Client: My starting design is a helical minibinder against an ANTAR domain-containing protein from Caballeronia. How does it sit?

Target: MTTNEHELLQGSSTDHRIADCHRMIEAQSERLAKAIFSGADPTQARVVLYCLKGSLSALEASKAAIALDVRASIHQSLFGTPNKSKTK

Starting binder: SDADRLVEVLKIVARELFSPETAERLARIIDEARRESDDPIEVLESIASKLKEEGEYDLAIELLALGAGILKVLGKPPEARIVARDLAEFLQQ

In silico complex, binder last:
């Protein structure tokens, strides 16, 4: 499997995790709404929701970093360097 | 301390998001990592390393993502960015 195929599979795994995080955020938003509607203390549900949104932001930042690595790898393959091409 | 606040919130989040069995297992790993360091970034890296050693690669990625999120909530954006770089490296393995 080539480096580009491996990196594309990594991107697909990251997209799956982002989608899961969106689903967790939706579920947690519903828990918060239910706590507020029932008059229960919403503090813990609100904290967890904010942490999940932060987690989503971190996953999106990681995806962007991976995309930059893929772009740099493609550029390197097209223009090659003696050091890279000389390894076995 | 920042590491104590991170650990407290991480345990709360884990109890809400995971099964009671997984949350209890994570609490033990979190406590072990906390005893090894006062630096919240090092604590998160240790948790991920311990989970990876147990074959829990997916869970290690989830904990790094949650840790970065918690650091942002605690007002620690530079620390969260460092953890997000660690997360990117884990995702590429």
């Amino acid at each position: 499997m080539t480096t580009n195929e491996h990196e594309l599979l990594q991107g697909s795994s990251t997209d799956h995790r982002i989608a899961d995080c969106h689903r967790m955020i939706e579920a947690q938003s519903e828990r918060l709404a239910k706590a507020i509607f029932s008059g229960a203390d919403p503090t813990q549900a609100r904290v967890v929701l904010y942490c999940l949104k932060g987690s989503l932001s971190a996953l999106e930042a990681s995806k962007a970093a991976i995309a930059l690595d893929v772009r740099a790898s493609i550029h390197q393959s097209l223009f090659g360097t003696p050091n890279k091409s000389k390894t076995k | 301390s920042d590491a104590d606040r991170l650990v407290e919130v991480l345990k709360i989040v884990a109890r809400e998001l995971f099964s009671p069995e997984t949350a209890e297992r994570l609490a033990r790993i979190i406590d072990e990592a906390r005893r090894e360091s006062d630096d919240p970034i090092e604590v998160l890296e240790s948790i991920a390393s311990k989970l990876k050693e147990e074959g829990e690669y997916d869970l290690a990625i989830e904990l790094l993502a949650l840790g970065a999120g918690i650091l942002k909530v605690l007002g620690k954006p530079p620390e969260a960015r460092i953890v997000a770089r660690d997360l990117a490296e884990f995702l590429q393995q």

Consultant: Binder helix 1 lies against target Q28, Q44, V48, C51 and L52. Helix 4 runs from target R17 to Y50, and helix 5 covers target A58, L59, S62 and I66, reaching H6, Q10 and D69. All structures and outcomes here are computed, not measured.

Client: Binder I61, in helix 4, rests against target R17. Is binding diminished in the I61W variant?

Consultant: Yes, greatly, the predictions say. Tryptophan keeps R17 and adds target L59, but binder L91 leaves target I66. The bulky ring may disturb neighboring packing.

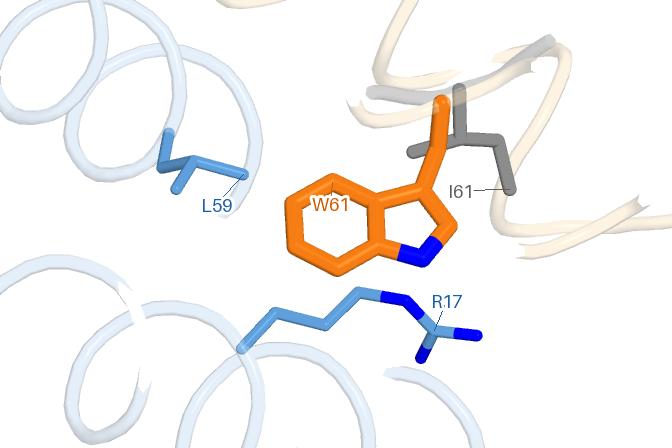
I61W beside target R17 and L59, with the old side chain gray, the new orange and target residues blue. Dashes in these pictures mark polar contacts in a single prediction; the text counts only contacts that most of the models share.

Client: Binder A68 grazes target A58, A88 meets target S62, and L91 contacts target Q10 and I66. Should I expect A68G, A88L and L91F to leave binding intact, or change it?

Consultant: Expect a change, much for the worse. No reliable placement emerges. Glycine could loosen helix 4, or the larger residues could crowd helix 5.

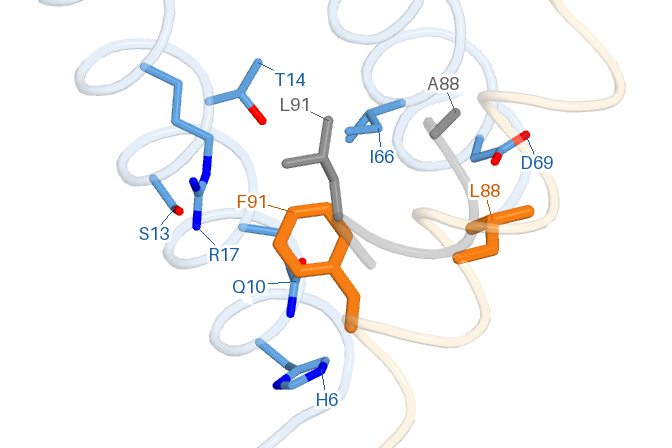
L91F and A88L overlaid on the earlier pose, near target Q10, R17 and I66.

Client: Binder A84, in helix 5, has a backbone hydrogen bond with target S62. Good or bad for binding: A84D?

Consultant: Predicted to be very bad, with no trustworthy pose. Pressing a charge against the target here probably costs too much in lost hydration.

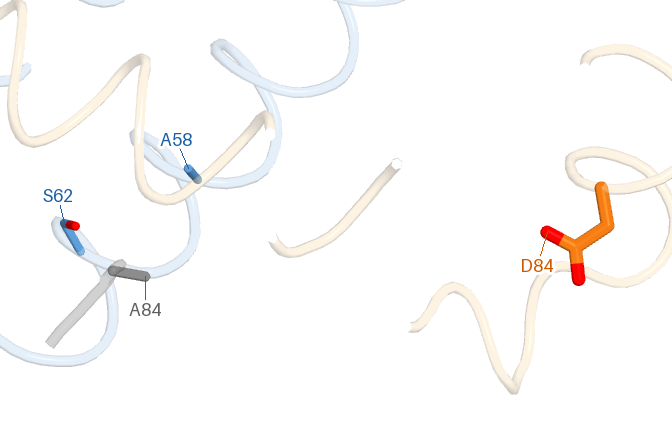
A84D overlaid on the earlier pose, beside target A58 and S62.

Client: Binder E16 contacts target Q28 and V48, L66 brushes target L52 and S55, and L91 meets target Q10 and I66. After E16I, L66W and L91Q, how well does this bind?

Consultant: Probably far less well, and its placement is uncertain. Losing E16's hydrogen bond, adding bulk or making position 91 polar could each contribute.

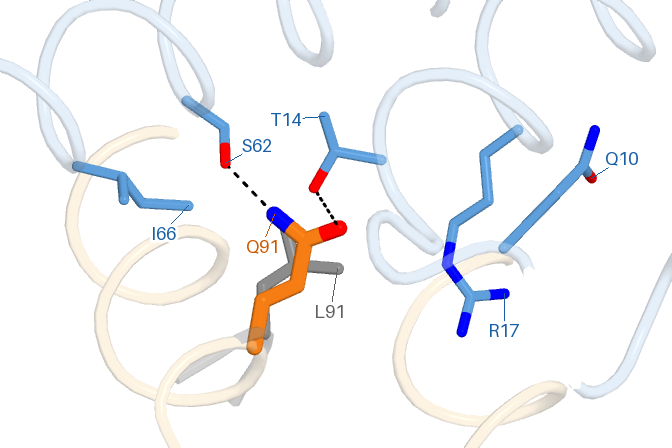
L91Q with target Q10, R17 and I66.

Client: Binder E89, in helix 5, has no lasting target contact. Is E89R predicted to improve on the running best?

Consultant: Yes, and it carries forward. Arginine makes no lasting contact either, and binder L91 and Q92 lose backbone hydrogen bonds to target Q10. The contacts don't explain the gain.

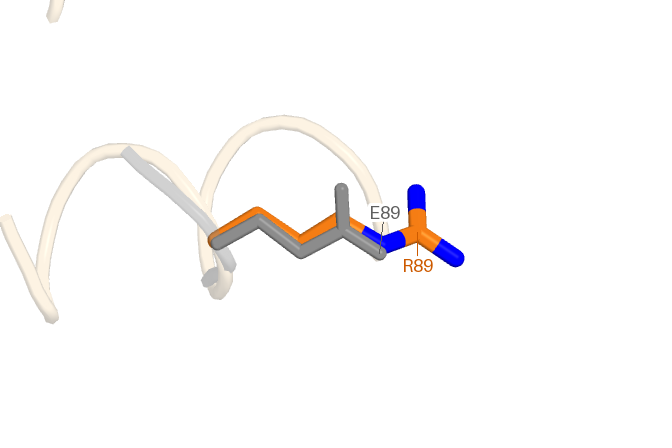
E89R, with no target residue close enough to draw.

Client: Binder E54 is off the interface, A65 contacts target S55 and L59, and K72 skims target G54 and S57. Do E54R, A65T and K72Q diminish binding?

Consultant: No, predicted binding is enhanced, making this the running best. R54 stays clear, T65 adds packing against target S55, and Q72 hydrogen-bonds to target G54's backbone. Binder A88 gains target I66, while L87 loses target A58 and L59. Modest polar side chains may suit this glycine and serine patch, though no mutation is isolated.

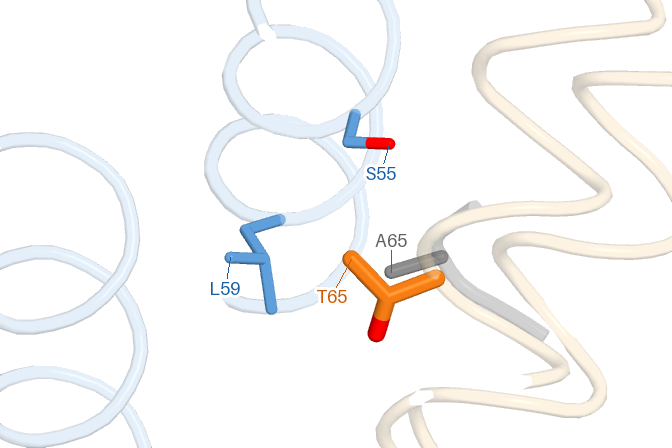
A65T beside target S55 and L59.

Client: Binder T22, in helix 2, doesn't engage the target. Should T22E leave binding intact, or change it?

Consultant: It should leave it intact. Glutamate also stays out of contact, and the mutation isn't kept.

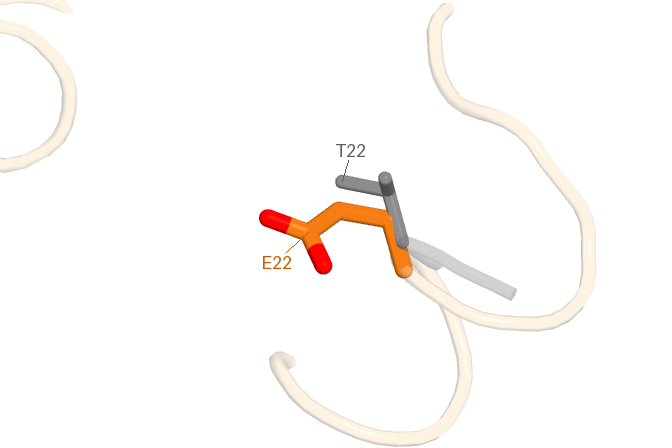
T22E, with no target residue within drawing range.

Client: Binder L17 touches target V48 and L52, D58 forms a salt bridge with target R17, and Q92 meets target I66. Good or bad: L17F, D58G and Q92D?

Consultant: Very bad, as modelled. The binder shifts, F17 trades target L52 for M24, and positions 58 and 92 disengage. Binder E16 loses target Q28. The missing salt bridge is one plausible cause, an acid near target D69 another.

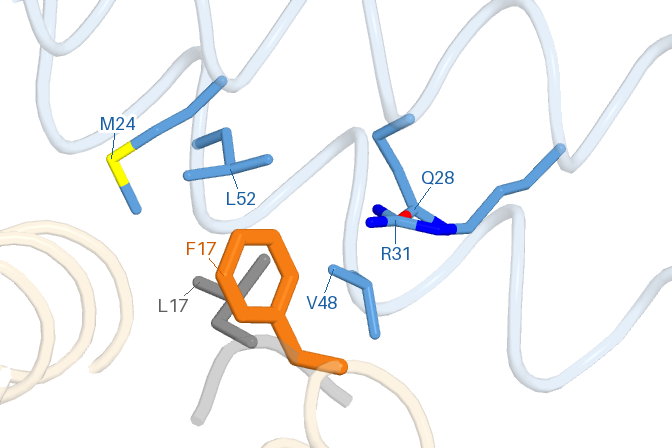
L17F among target M24, V48 and L52.

Client: Binder I12 lies against target Q44, V73 against target Y50 and C51, and L91 against target T14 and I66. How well does it bind after I12K, V73L and L91W?

Consultant: Probably far less well. In a shifted pose, L73 keeps its partners, but K12 only brushes target Q44 and W91 only grazes target R17. Weaker packing at both ends may be responsible.

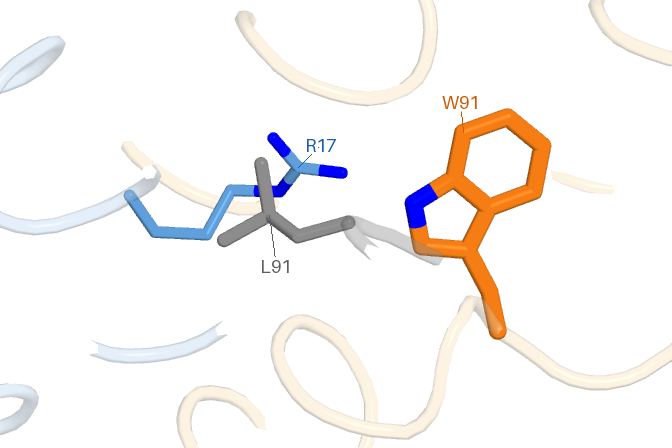
L91W near target R17, with the old binder overlaid on the new pose.

Client: Binder T22 is uninvolved, I70 touches target C51, and Q92 touches target I66. Are T22E, I70V and Q92R together a predicted improvement?

Consultant: Yes, giving a new running best. E22 stays clear and V70 retains C51. R92 forms salt bridges with target E7 and D69 and lies along target Q10 and I66. That charge pairing is the likeliest reason, although I70V isn't separated from it.

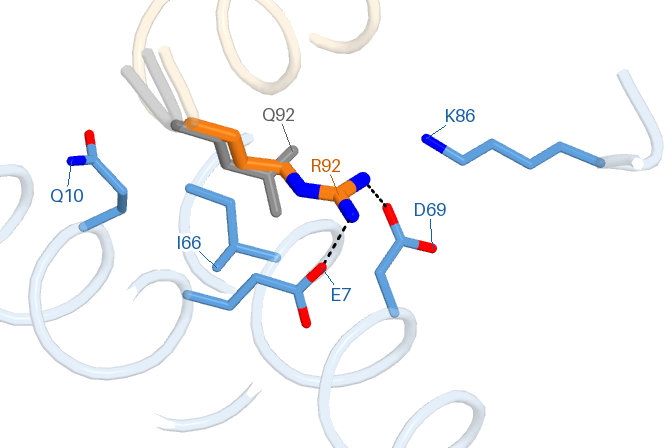
Q92R with target E7, Q10, I66 and D69.

Client: Binder V9 brushes target V47 and C51, V13 meets C51, and A88 meets target S62 and I66. Do V9I, V13I and A88Y diminish binding?

Consultant: Yes, in the prediction. I9 changes little and I13 adds target V48, but Y88 moves to target S13. The binder shifts and its D58 loses target R17. Tyrosine may be too large for alanine's spot.

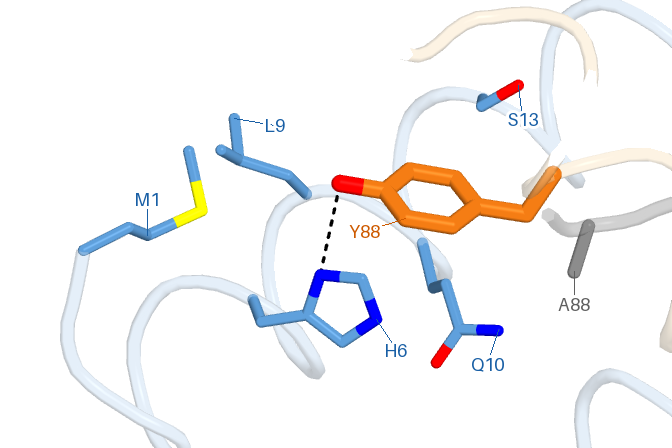
A88Y near target Q10 and S13, with the old binder overlaid on the new pose.

Client: Binder V9 skims target V47 and C51, binder L59 has no steady partner, and E62 grazes target R17. Should V9I, L59R and E62D change binding?

Consultant: They should leave it about intact, so the running best stands. I9 and R59 add nothing. D62 gains a salt bridge with target R17, while binder R92 loses target E7 and L17 loses target V48, perhaps cancelling out.

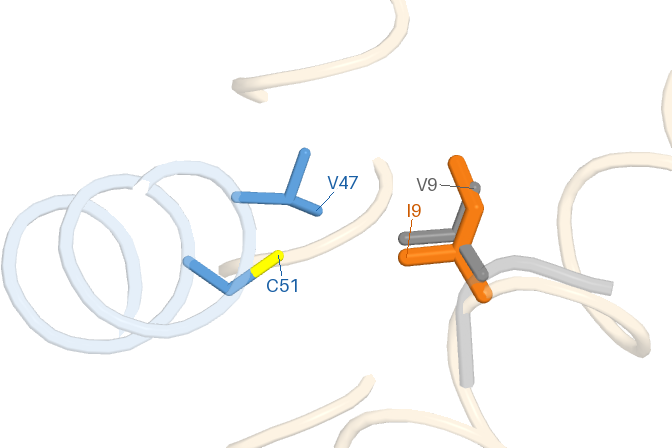
V9I beside target V47 and C51.

Client: Binder I12 meets target Q44, A68 brushes target A58, and A88 meets target S62 and I66. Good or bad: I12A, A68G and A88M?

Consultant: Predicted to be very bad, with no dependable docking. Every variant enlarging position 88 fares worse, suggesting limited room, but other mutations always accompany it.

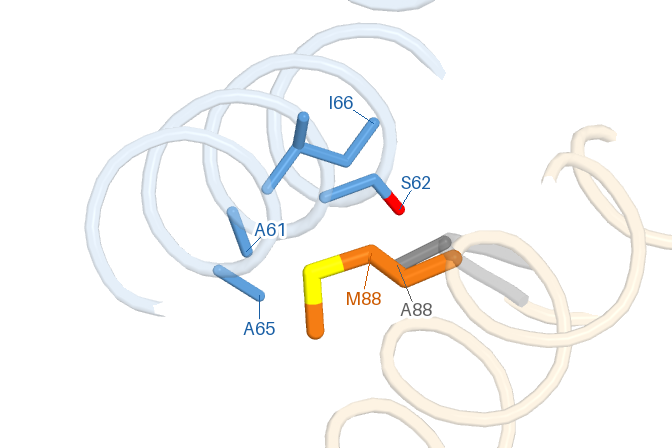
A88M overlaid on the earlier pose, near target S62, A65 and I66.

Client: Binder E16 contacts target Q28, R31 and V48, A84 meets target A58 and S62, and terminal Q93 skims target H6 and Q10. How well does it bind after E16D, A84Q and Q93L?

Consultant: Probably less well. Q84 adds target A61 and further hydrogen bonding to S62, and L93 remains marginal. D16 keeps only V48, apparently too short for the hydrogen bond to Q28 or the salt bridge to R31.

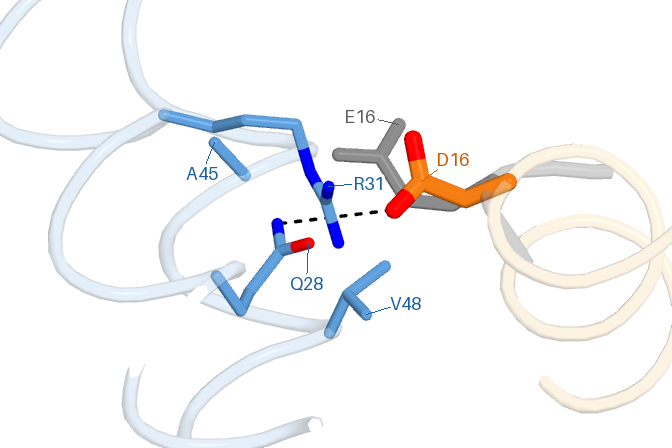
E16D with target Q28, R31 and V48.

Client: Binder I12 touches target Q44, I61 touches target R17, and L66 grazes target L52 and S55. Are I12S, I61Q and L66N a predicted improvement?

Consultant: No, a large step backward, with no convincing pose. Each swaps a hydrophobic side chain for a polar one, which could weaken the interface or the binder's own core.

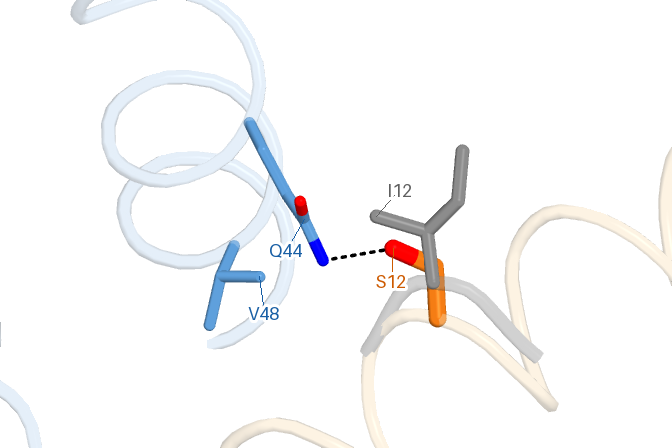
I12S near target Q44 and V48.

Client: Binder E45, in helix 3, has no lasting target contact. Does E45Q diminish binding?

Consultant: No, predicted binding is essentially undiminished, although binder R92 loses its salt bridge to target E7. Q45 stays out of contact and isn't kept.

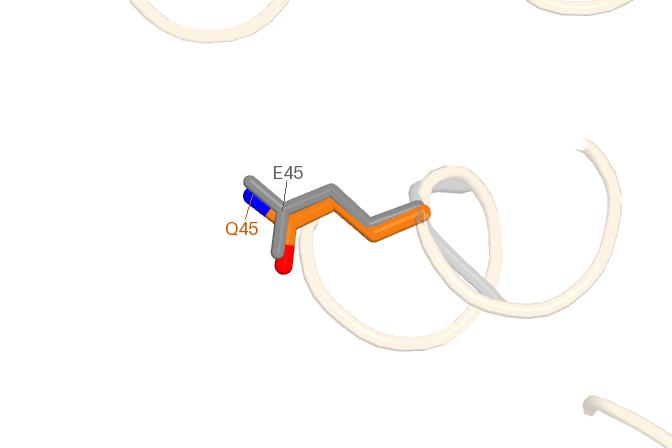
E45Q, with no target residue near enough to show.

Client: Which design is best overall?

Consultant: The one carrying T22E, E54R, A65T, I70V, K72Q, E89R and Q92R. Its predicted binding is far better than the start's, with a confidently modelled interface.

Final binder: SDADRLVEVLKIVARELFSPEEAERLARIIDEARRESDDPIEVLESIASKLKERGEYDLAIELLTLGAGVLQVLGKPPEARIVARDLARFLRQ

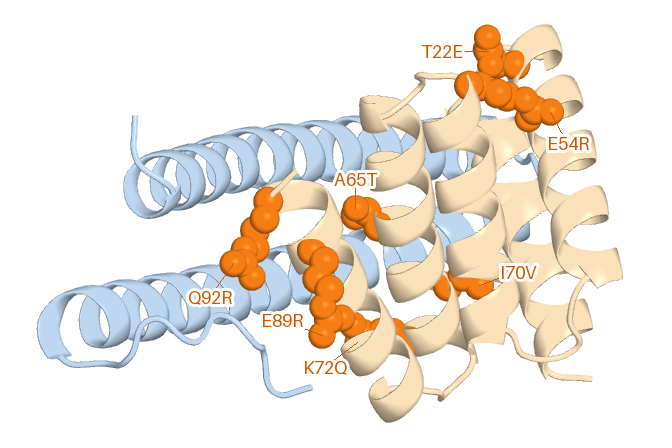
The final complex, target pale blue and binder pale orange, with changed side chains as orange spheres.

Client: So what does this target want?

Consultant: The predictions favor aliphatic side chains at binder 12, 13, 17, 70 and 73, covering target Q44, V48, Y50, C51 and L52, plus isoleucine at 61 and leucine at 91. They favor complementary charges around that: binder E16 for target Q28 and R31, D58 for target R17, and R92 for target E7 and D69. Binder T65 and Q72 suit target S55 and G54, and alanines at 84 and 88 fit against target S62.

They disfavor tryptophan at binder 61 and aspartate at 84. Less certainly, since these mutations come in groups, avoid enlarging 88, shortening 16, putting glycine at 68, or replacing the aliphatic residues at 12, 66 and 91.